Researcher: The target is a DNA-binding Lrp family transcriptional regulator from Sulfitobacter: MSTCVFIQIRCRPGTTYSVAEAIALREIHSELYSTSGDFDLMMKVYIPTDADVGVYINDNLLDIDGIERSLTTMTFKVF

The starting antibody Fv, numbered sequentially along each chain, is: VH: QVQLVQSGAEVKKPGASVKVSCKAFGYTSNSYNIHWVRQAPGQGLEWVGWISYDDGKTNYAQKFQGRVTMTRDTSISTAYMELSRLRSDDTAVYYCARAPPFTANLHIWGQGTMVTVSS VL: DIQMTQSPSSVSASVGDRVTIACRASESLSYLLNWYQQRPGKAPQLLIYAASYLLSGVPSRFSGSGSGTDFTLTINSLQPEDFATYYCQQHKSEPLTFGGGTKLEIK

Predicted complex (target, then binder):
């Protein structure tokens, strides 16, 4: 059982592709896109329902060099 | 973490075909590619080709063009490589390996499938 | 096809030594080069991607350097588990090609 969340990632200038490559090699996402605007990457992640979302993201994502900040959007219902 | 589990060893005669399976467990994205790499006994690594898990597009090394077919069944998370008109120099361990799209960083490998071609 | 030449083909070294393995491409790869470790009887494992980036979980005694046509894998302070065969692999163009391998033997 898993919960779907969306994570937007802001990268230091010049690091977006290296951050994306690191994410891809960890296989923590179901989808990953480069985006325009205030964030550089958008990812869709399924997190086990018995896991703490904040801990899961910290342990699996936030140690990647180049990430300046992230914004996690929780989801409730699929239509 | 993603794991790839391959079908068991095969012994074939020259002229036969072999189909090796590669089942993925624990994956979260269908956008990854499956590459096939072989290694003859005591030899180095030789790329056979890849299949996109997402859309089934394939690309084969010229050496294998016409003899290899790669397919996948997304419903059971399994990729296949079939090699036809086998000859003794096709004796090798065949590995499947998973790579991100648009880069061939082979970060997850199956355990390998020994294919022996002997008369 | 891009030809990949590894040297040496084999090397003997002691625990604690520093070992350097070279890989040369027949044309510029930019940074599109990977290093793999293959222990006897096992599948290869990715160590380094993009010439110099360690895959998560790879010990820091491994490092990669180079760009263009000349690349180096360095192992500082060899450990008993490091005896294996090492392969470079380019992914600038298909067909993907590997170096011939360097067998590292621990004395």
């Amino acid at each position: 059982m898993s919960t779907c969340v969306f994570i937007q990632i802001r990268c230091r200038p010049g690091t977006t592709y290296s951050v994306a490559e690191a994410i891809a090699l960890r296989e923590i996402h179901s989808e990953l896109y480069s985006t325009s605007g205030d964030f550089d990457l958008m990812m869709k992640v399924y997190i086990p329902t018995d896991a703490d979302v904040g801990v899961y993201i910290n342990d699996n994502l936030l140690d990647i060099d180049g990430i300046e900040r992230s914004l996690t959007t929780m989801t409730f219902k699929v239509f | 973490q993603v794991q790839l589990v391959q079908s068991g060893a095969e012994v074939k005669k020259p002229g036969a075909s072999v189909k090796v399976s590669c089942k993925a467990f624990g994956y979260t994205s269908n956008s990854y590619n499956i590459h096939w790499v072989r290694q003859a006994p005591g030899q180095g690594l030789e790329w056979v080709g890849w299949i996109s898990y997402d859309d089934g597009k394939t690309n084969y090394a010229q050496k294998f063009q016409g003899r290899v077919t790669m397919t996948r069944d997304t419903s059971i998370s399994t990729a296949y490589m079939e090699l036809s008109r086998l000859r003794s120099d096709d004796t090798a361990v065949y590995y499947c390996a998973r790579a991100p799209p648009f880069t061939a960083n082979l970060h997850i490998w199956g355990q390998g499938t020994m294919v022996t071609v002997s008369s | 096809d891009i030809q990949m030449t590894q040297s040496p083909s084999s090397v003997s070294a002691s625990v604690g030594d520093r070992v350097t393995i070279a890989c040369r491409a027949s044309e510029s790869l930019s940074y599109l080069l990977n290093w793999y470790q293959q222990r006897p009887g096992k599948a290869p494992q990715l160590l380094i991607y993009a010439a110099s980036y360690l895959l998560s979980g790879v010990p820091s005694r491994f490092s990669g350097s180079g760009s263009g046509t000349d690349f180096t894998l360095t192992i500082n302070s060899l450990q008993p588990e490091d005896f294996a065969t090492y392969y470079c692999q380019q992914h600038k163009s298909e067909p993907l090609t590997f170096g011939g391998g360097t067998k590292l033997e621990i004395k």

Modeller: All structures and binding effects here are predicted, not measured.

Researcher: What does heavy R98Y do?

Modeller: It is predicted to diminish binding sharply. The CDR-H3 arginine forms a salt bridge with target loop residue E27, and the mutant has no reliable pose. Losing the positive charge is a likely cause.

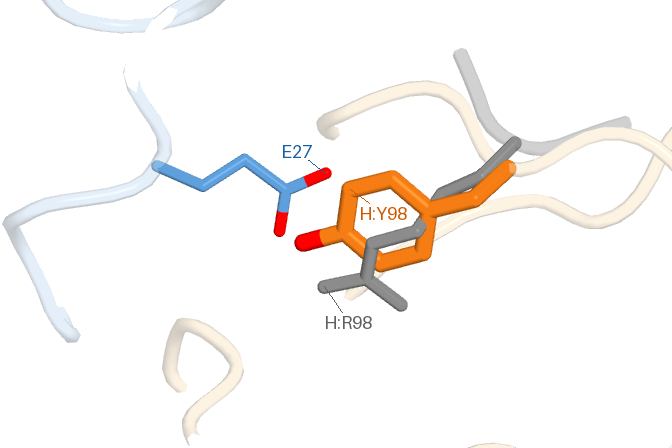
Heavy R98Y overlaid on the reference pose near target E27, with the old side chain gray, the new orange and target residues blue. The close-ups each come from a single predicted structure, whose polar contacts are dashed; only those that persist from model to model count as bonds in the text.

Researcher: And heavy S29I with heavy Y32G?

Modeller: The pair comes out behind in the prediction. In CDR-H1, S29 and Y32 hydrogen-bond to the backbone of target S30 and A24, respectively. The mutant cannot be placed with confidence, and neither substitution can be blamed alone.

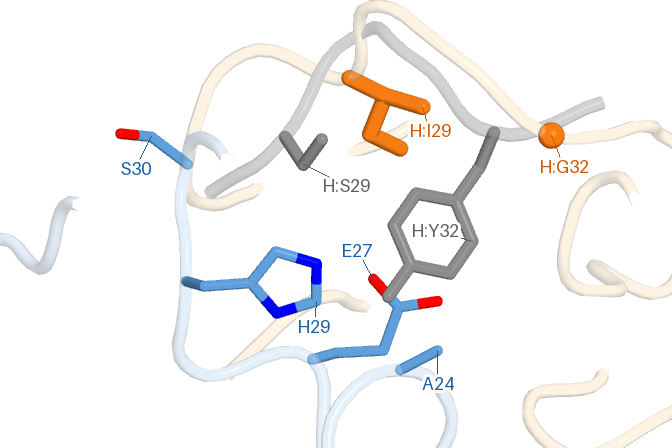
Heavy S29I and Y32G with target A24, E27, H29 and S30.

Researcher: What about light Y49K?

Modeller: It is predicted to be strongly deleterious. This framework tyrosine lies against target helix residues E21 and L25. With lysine the pose is uncertain, perhaps because a flexible, charged chain replaces the ring's broad surface.

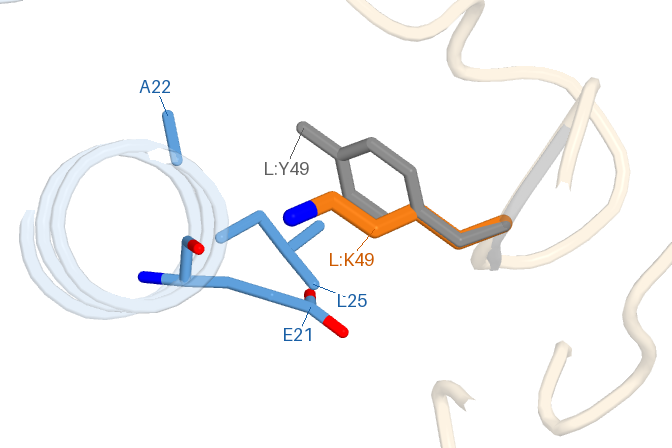
Light Y49K overlaid on the reference pose near target E21, A22 and L25.

Researcher: How does heavy Y32F fare?

Modeller: It is predicted to be neutral, so the starting design remains the reference. Phenylalanine loses the hydrogen bond to target A24 and the contact with E27, suggesting that both are dispensable.

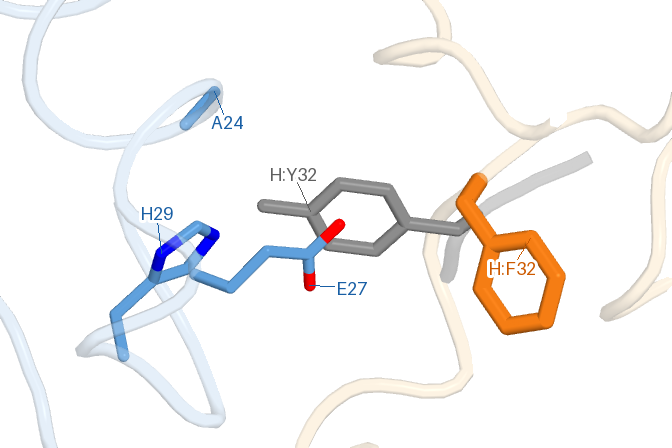
Heavy Y32F with target A24, E27 and H29.

Researcher: Heavy T28N together with heavy H107M?

Modeller: That mutant is predicted to bind far more weakly. Heavy T28 hydrogen-bonds to the target backbone at E27 and H29, while heavy H107 touches target L25 and hydrogen-bonds to E27. No dependable pose emerges, and the two effects cannot be separated.

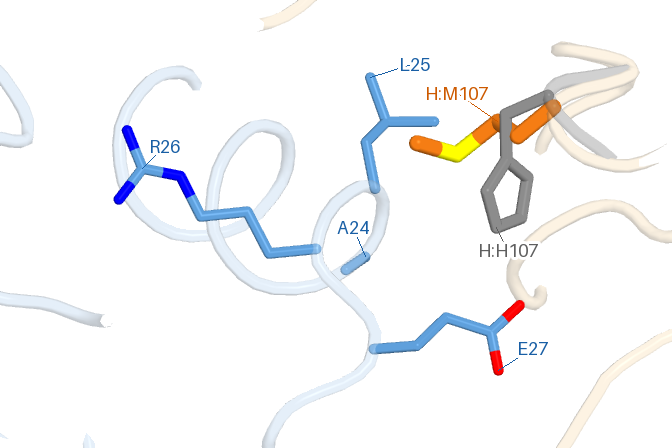
Heavy H107M overlaid on the reference pose near target A24, L25, R26 and E27.

Researcher: What happens with light H91Y?

Modeller: It is predicted to boost binding greatly and becomes the reference. The CDR-L3 histidine has no stable contact, whereas the longer tyrosine hydrogen-bonds to target E21. Heavy S29, F102 and N105 also gain contacts with target H29, A24 and L25, respectively, suggesting a closer overall fit.

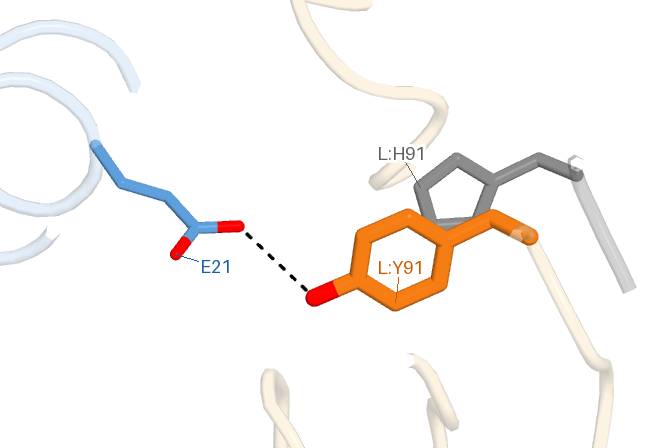
Light H91Y with target E21.

Researcher: And heavy T28Q with heavy R98H?

Modeller: They come out far behind in the prediction. Glutamine trades threonine's bond to the target H29 backbone for backbone bonds at I28, S30 and Y46. Histidine hydrogen-bonds to target E27, but the salt bridge is gone, as is heavy Y32's hold on target A24. The lost charge may outweigh the added bonds.

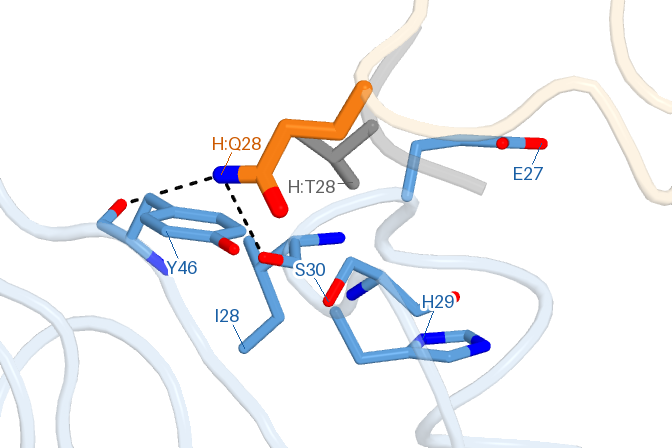
Heavy T28Q with target E27, I28, H29, S30 and Y46.

Researcher: What about heavy S29A with light Y49F?

Modeller: The pair is predicted to diminish binding. Alanine lacks the hydroxyl that bonds to the target S30 backbone, although heavy N30 now bonds there. Phenylalanine keeps target E21 and L25 and adds A22, while heavy Y32 loses contacts. Serine's loss is a plausible cause, but it is not isolated.

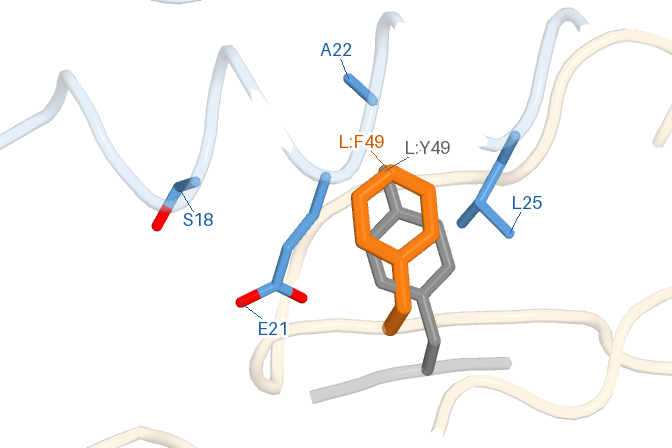
Light Y49F with target S18, E21, A22 and L25.

Researcher: What does heavy Y32F do in the current reference?

Modeller: It is again predicted to be neutral and is not kept. Contacts with target A24, E27 and H29 disappear, while heavy I108 meets E27. The hydroxyl still appears unnecessary.

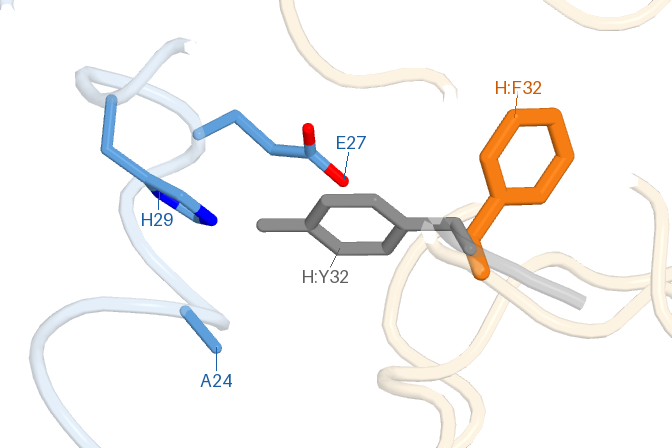
Heavy Y32F with target A24, E27 and H29.

Researcher: And heavy H107Y?

Modeller: It is predicted to be strongly deleterious. Tyrosine preserves this CDR-H3 position's contacts with target L25 and E27, but heavy T28 and S29 lose their bonds to the target backbone. The larger ring may shift CDR-H1 out of place.

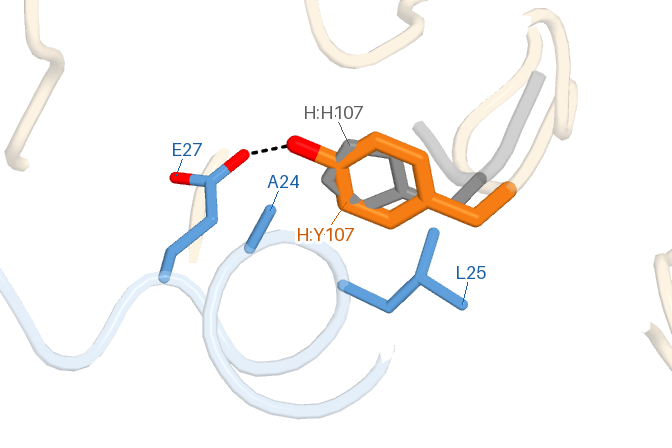
Heavy H107Y with target A24, L25 and E27.

Researcher: Heavy T28S with heavy R98N?

Modeller: This mutant is predicted to bind much more weakly. The reference residues bond to the target H29 backbone and pair with E27, and without them the pose is unresolved. Short, neutral asparagine cannot form a salt bridge, which fits the other R98 mutants, though T28S may contribute.

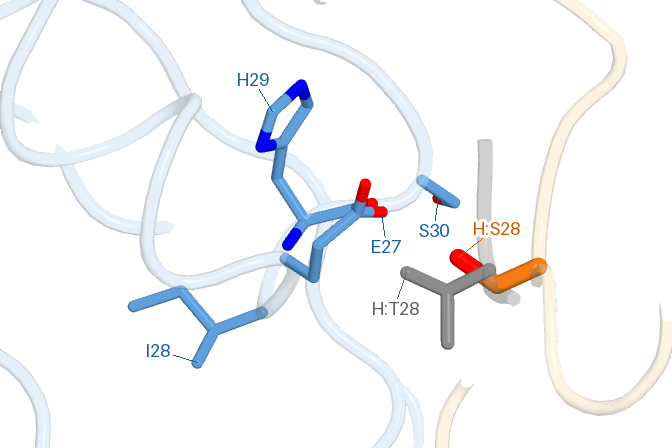
Heavy T28S overlaid on the reference pose near target E27, I28, H29 and S30.

Researcher: How does heavy T28K fare?

Modeller: It comes out ahead in the prediction and becomes the reference. Lysine gives up the bond to the target H29 backbone, but rests against target I28 and hydrogen-bonds to Y56. Its length probably brings these partners within reach.

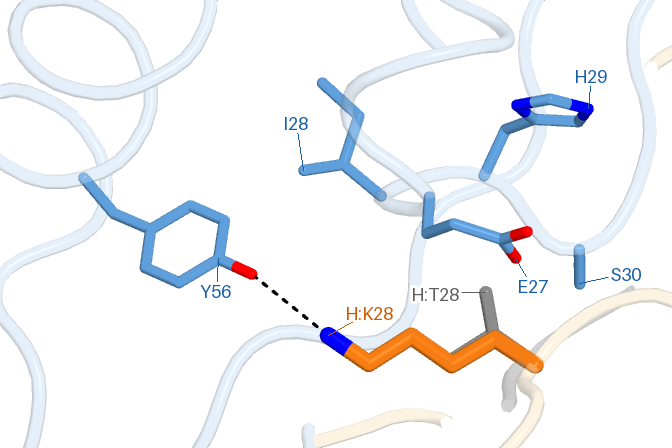
Heavy T28K with target E27, I28, H29, S30 and Y56.

Researcher: What about heavy N105S with light Y49L?

Modeller: Together they are predicted to diminish binding greatly. Serine keeps the hydrogen bond to target E21 but loses asparagine's packing against E21 and L25. Leucine still touches both, while light Y91 loses its bond to E21. The smaller side chains may cover this helix less well.

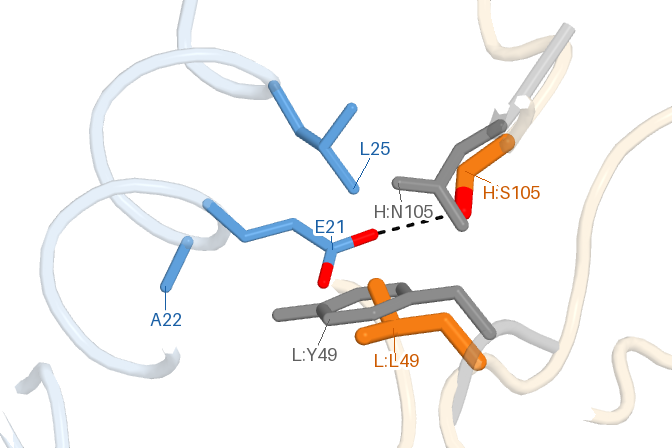
Light Y49L and heavy N105S with target E21, A22 and L25.

Researcher: And heavy K28S?

Modeller: It comes out far behind in the prediction. Serine loses target I28 and Y56 and only grazes E27 and H29, while heavy S29 loses target H29. This supports the idea that reach matters here.

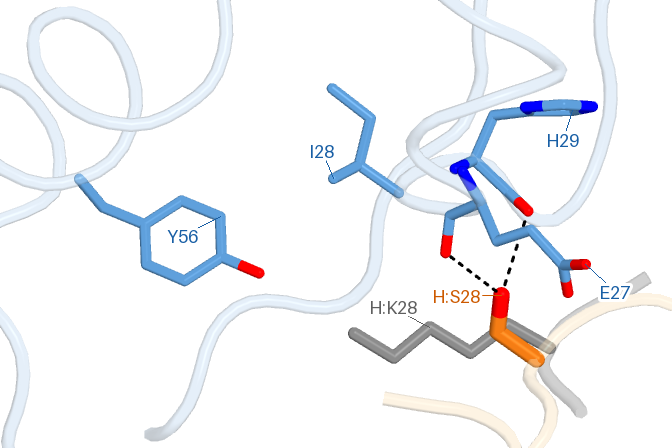
Heavy K28S with target E27, I28, H29 and Y56.

Researcher: What does heavy Y32H do?

Modeller: It is predicted to be deleterious. Histidine loses tyrosine's contacts with target A24, E27 and H29, but so does phenylalanine, so contacts do not explain the difference. A larger, less polar ring may support the binder's own loop.

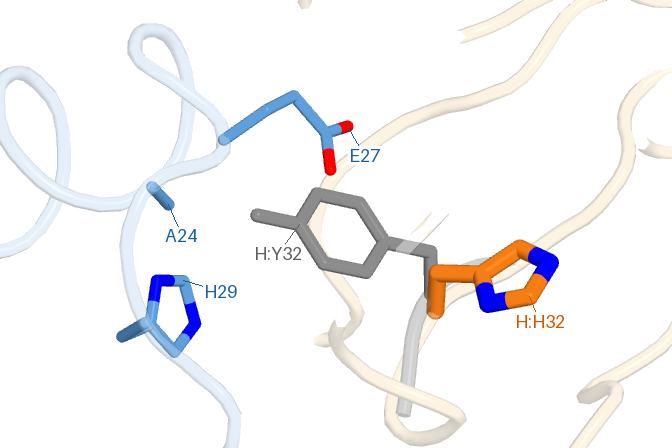
Heavy Y32H with target A24, E27 and H29.

Researcher: Heavy S29P with light Y53R?

Modeller: The mutant is predicted to bind far more weakly. Proline touches target H29 but cannot donate serine's hydrogen bond to target S30, and heavy K28 loses target I28 and Y56. Light position 53 stays marginal to the interface. Proline may distort CDR-H1, though its effect is not isolated.

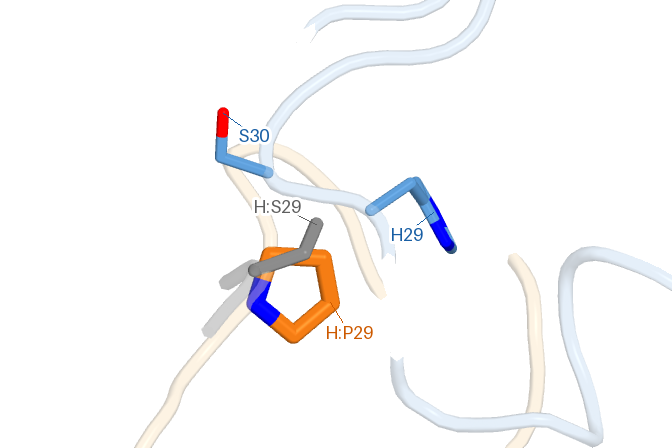
Heavy S29P with target H29 and S30.

Researcher: And heavy N105I with light L32K?

Modeller: The pair is predicted to be beneficial and becomes the reference. Isoleucine gives up the hydrogen bond to target E21 but still lies against E21 and L25. Heavy T103 gains contact with E21, and heavy Y32 loses target A24 and E27. Light position 32 has no stable contact before or after. Nonpolar packing may help, as may lysine's charge toward an acidic target, so neither takes sole credit.

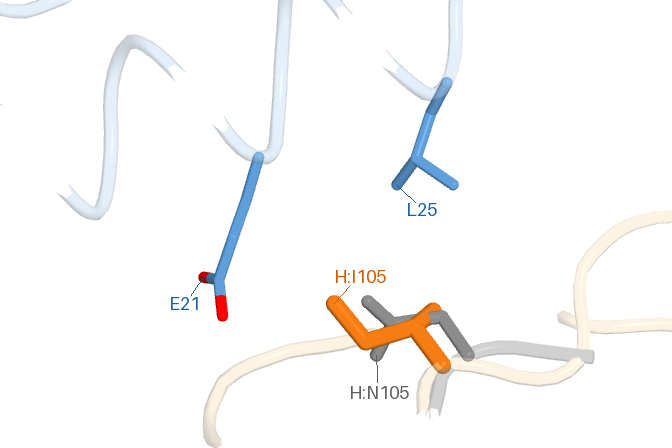
Heavy N105I with target E21 and L25.

Researcher: Which design is best overall?

Modeller: The one carrying heavy T28K and N105I with light L32K and H91Y, which is predicted to bind far more tightly than the start: VH: QVQLVQSGAEVKKPGASVKVSCKAFGYKSNSYNIHWVRQAPGQGLEWVGWISYDDGKTNYAQKFQGRVTMTRDTSISTAYMELSRLRSDDTAVYYCARAPPFTAILHIWGQGTMVTVSS VL: DIQMTQSPSSVSASVGDRVTIACRASESLSYKLNWYQQRPGKAPQLLIYAASYLLSGVPSRFSGSGSGTDFTLTINSLQPEDFATYYCQQYKSEPLTFGGGTKLEIK

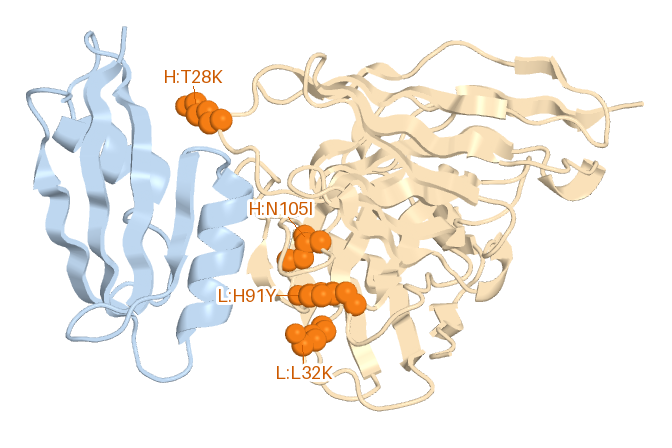
The final complex, with the target pale blue, the binder pale orange and side chains that differ from the start as orange spheres.

Researcher: What does this target want from a binder?

Modeller: The predictions favor arginine at heavy 98, paired with target E27. Along target I28 to S30, they favor a long lysine at heavy 28 and a small hydrogen-bond donor, serine, at heavy 29.

On the target helix from A20 to L25, they favor broad, largely nonpolar cover from heavy P100, F102 and I105 and light Y49 and L55, with a hydroxyl near target E21. Light Y91 supplies one when introduced, although in the final model heavy T103 makes that bond. Histidine is preferred to tyrosine at heavy 107, and tyrosine or phenylalanine suits heavy 32.

They disfavor removing the charge at heavy 98, serine at heavy 28, histidine at heavy 32 and lysine at light 49. Replacing heavy S29 or shrinking heavy 105 also looks unfavorable, though that evidence comes only from paired substitutions.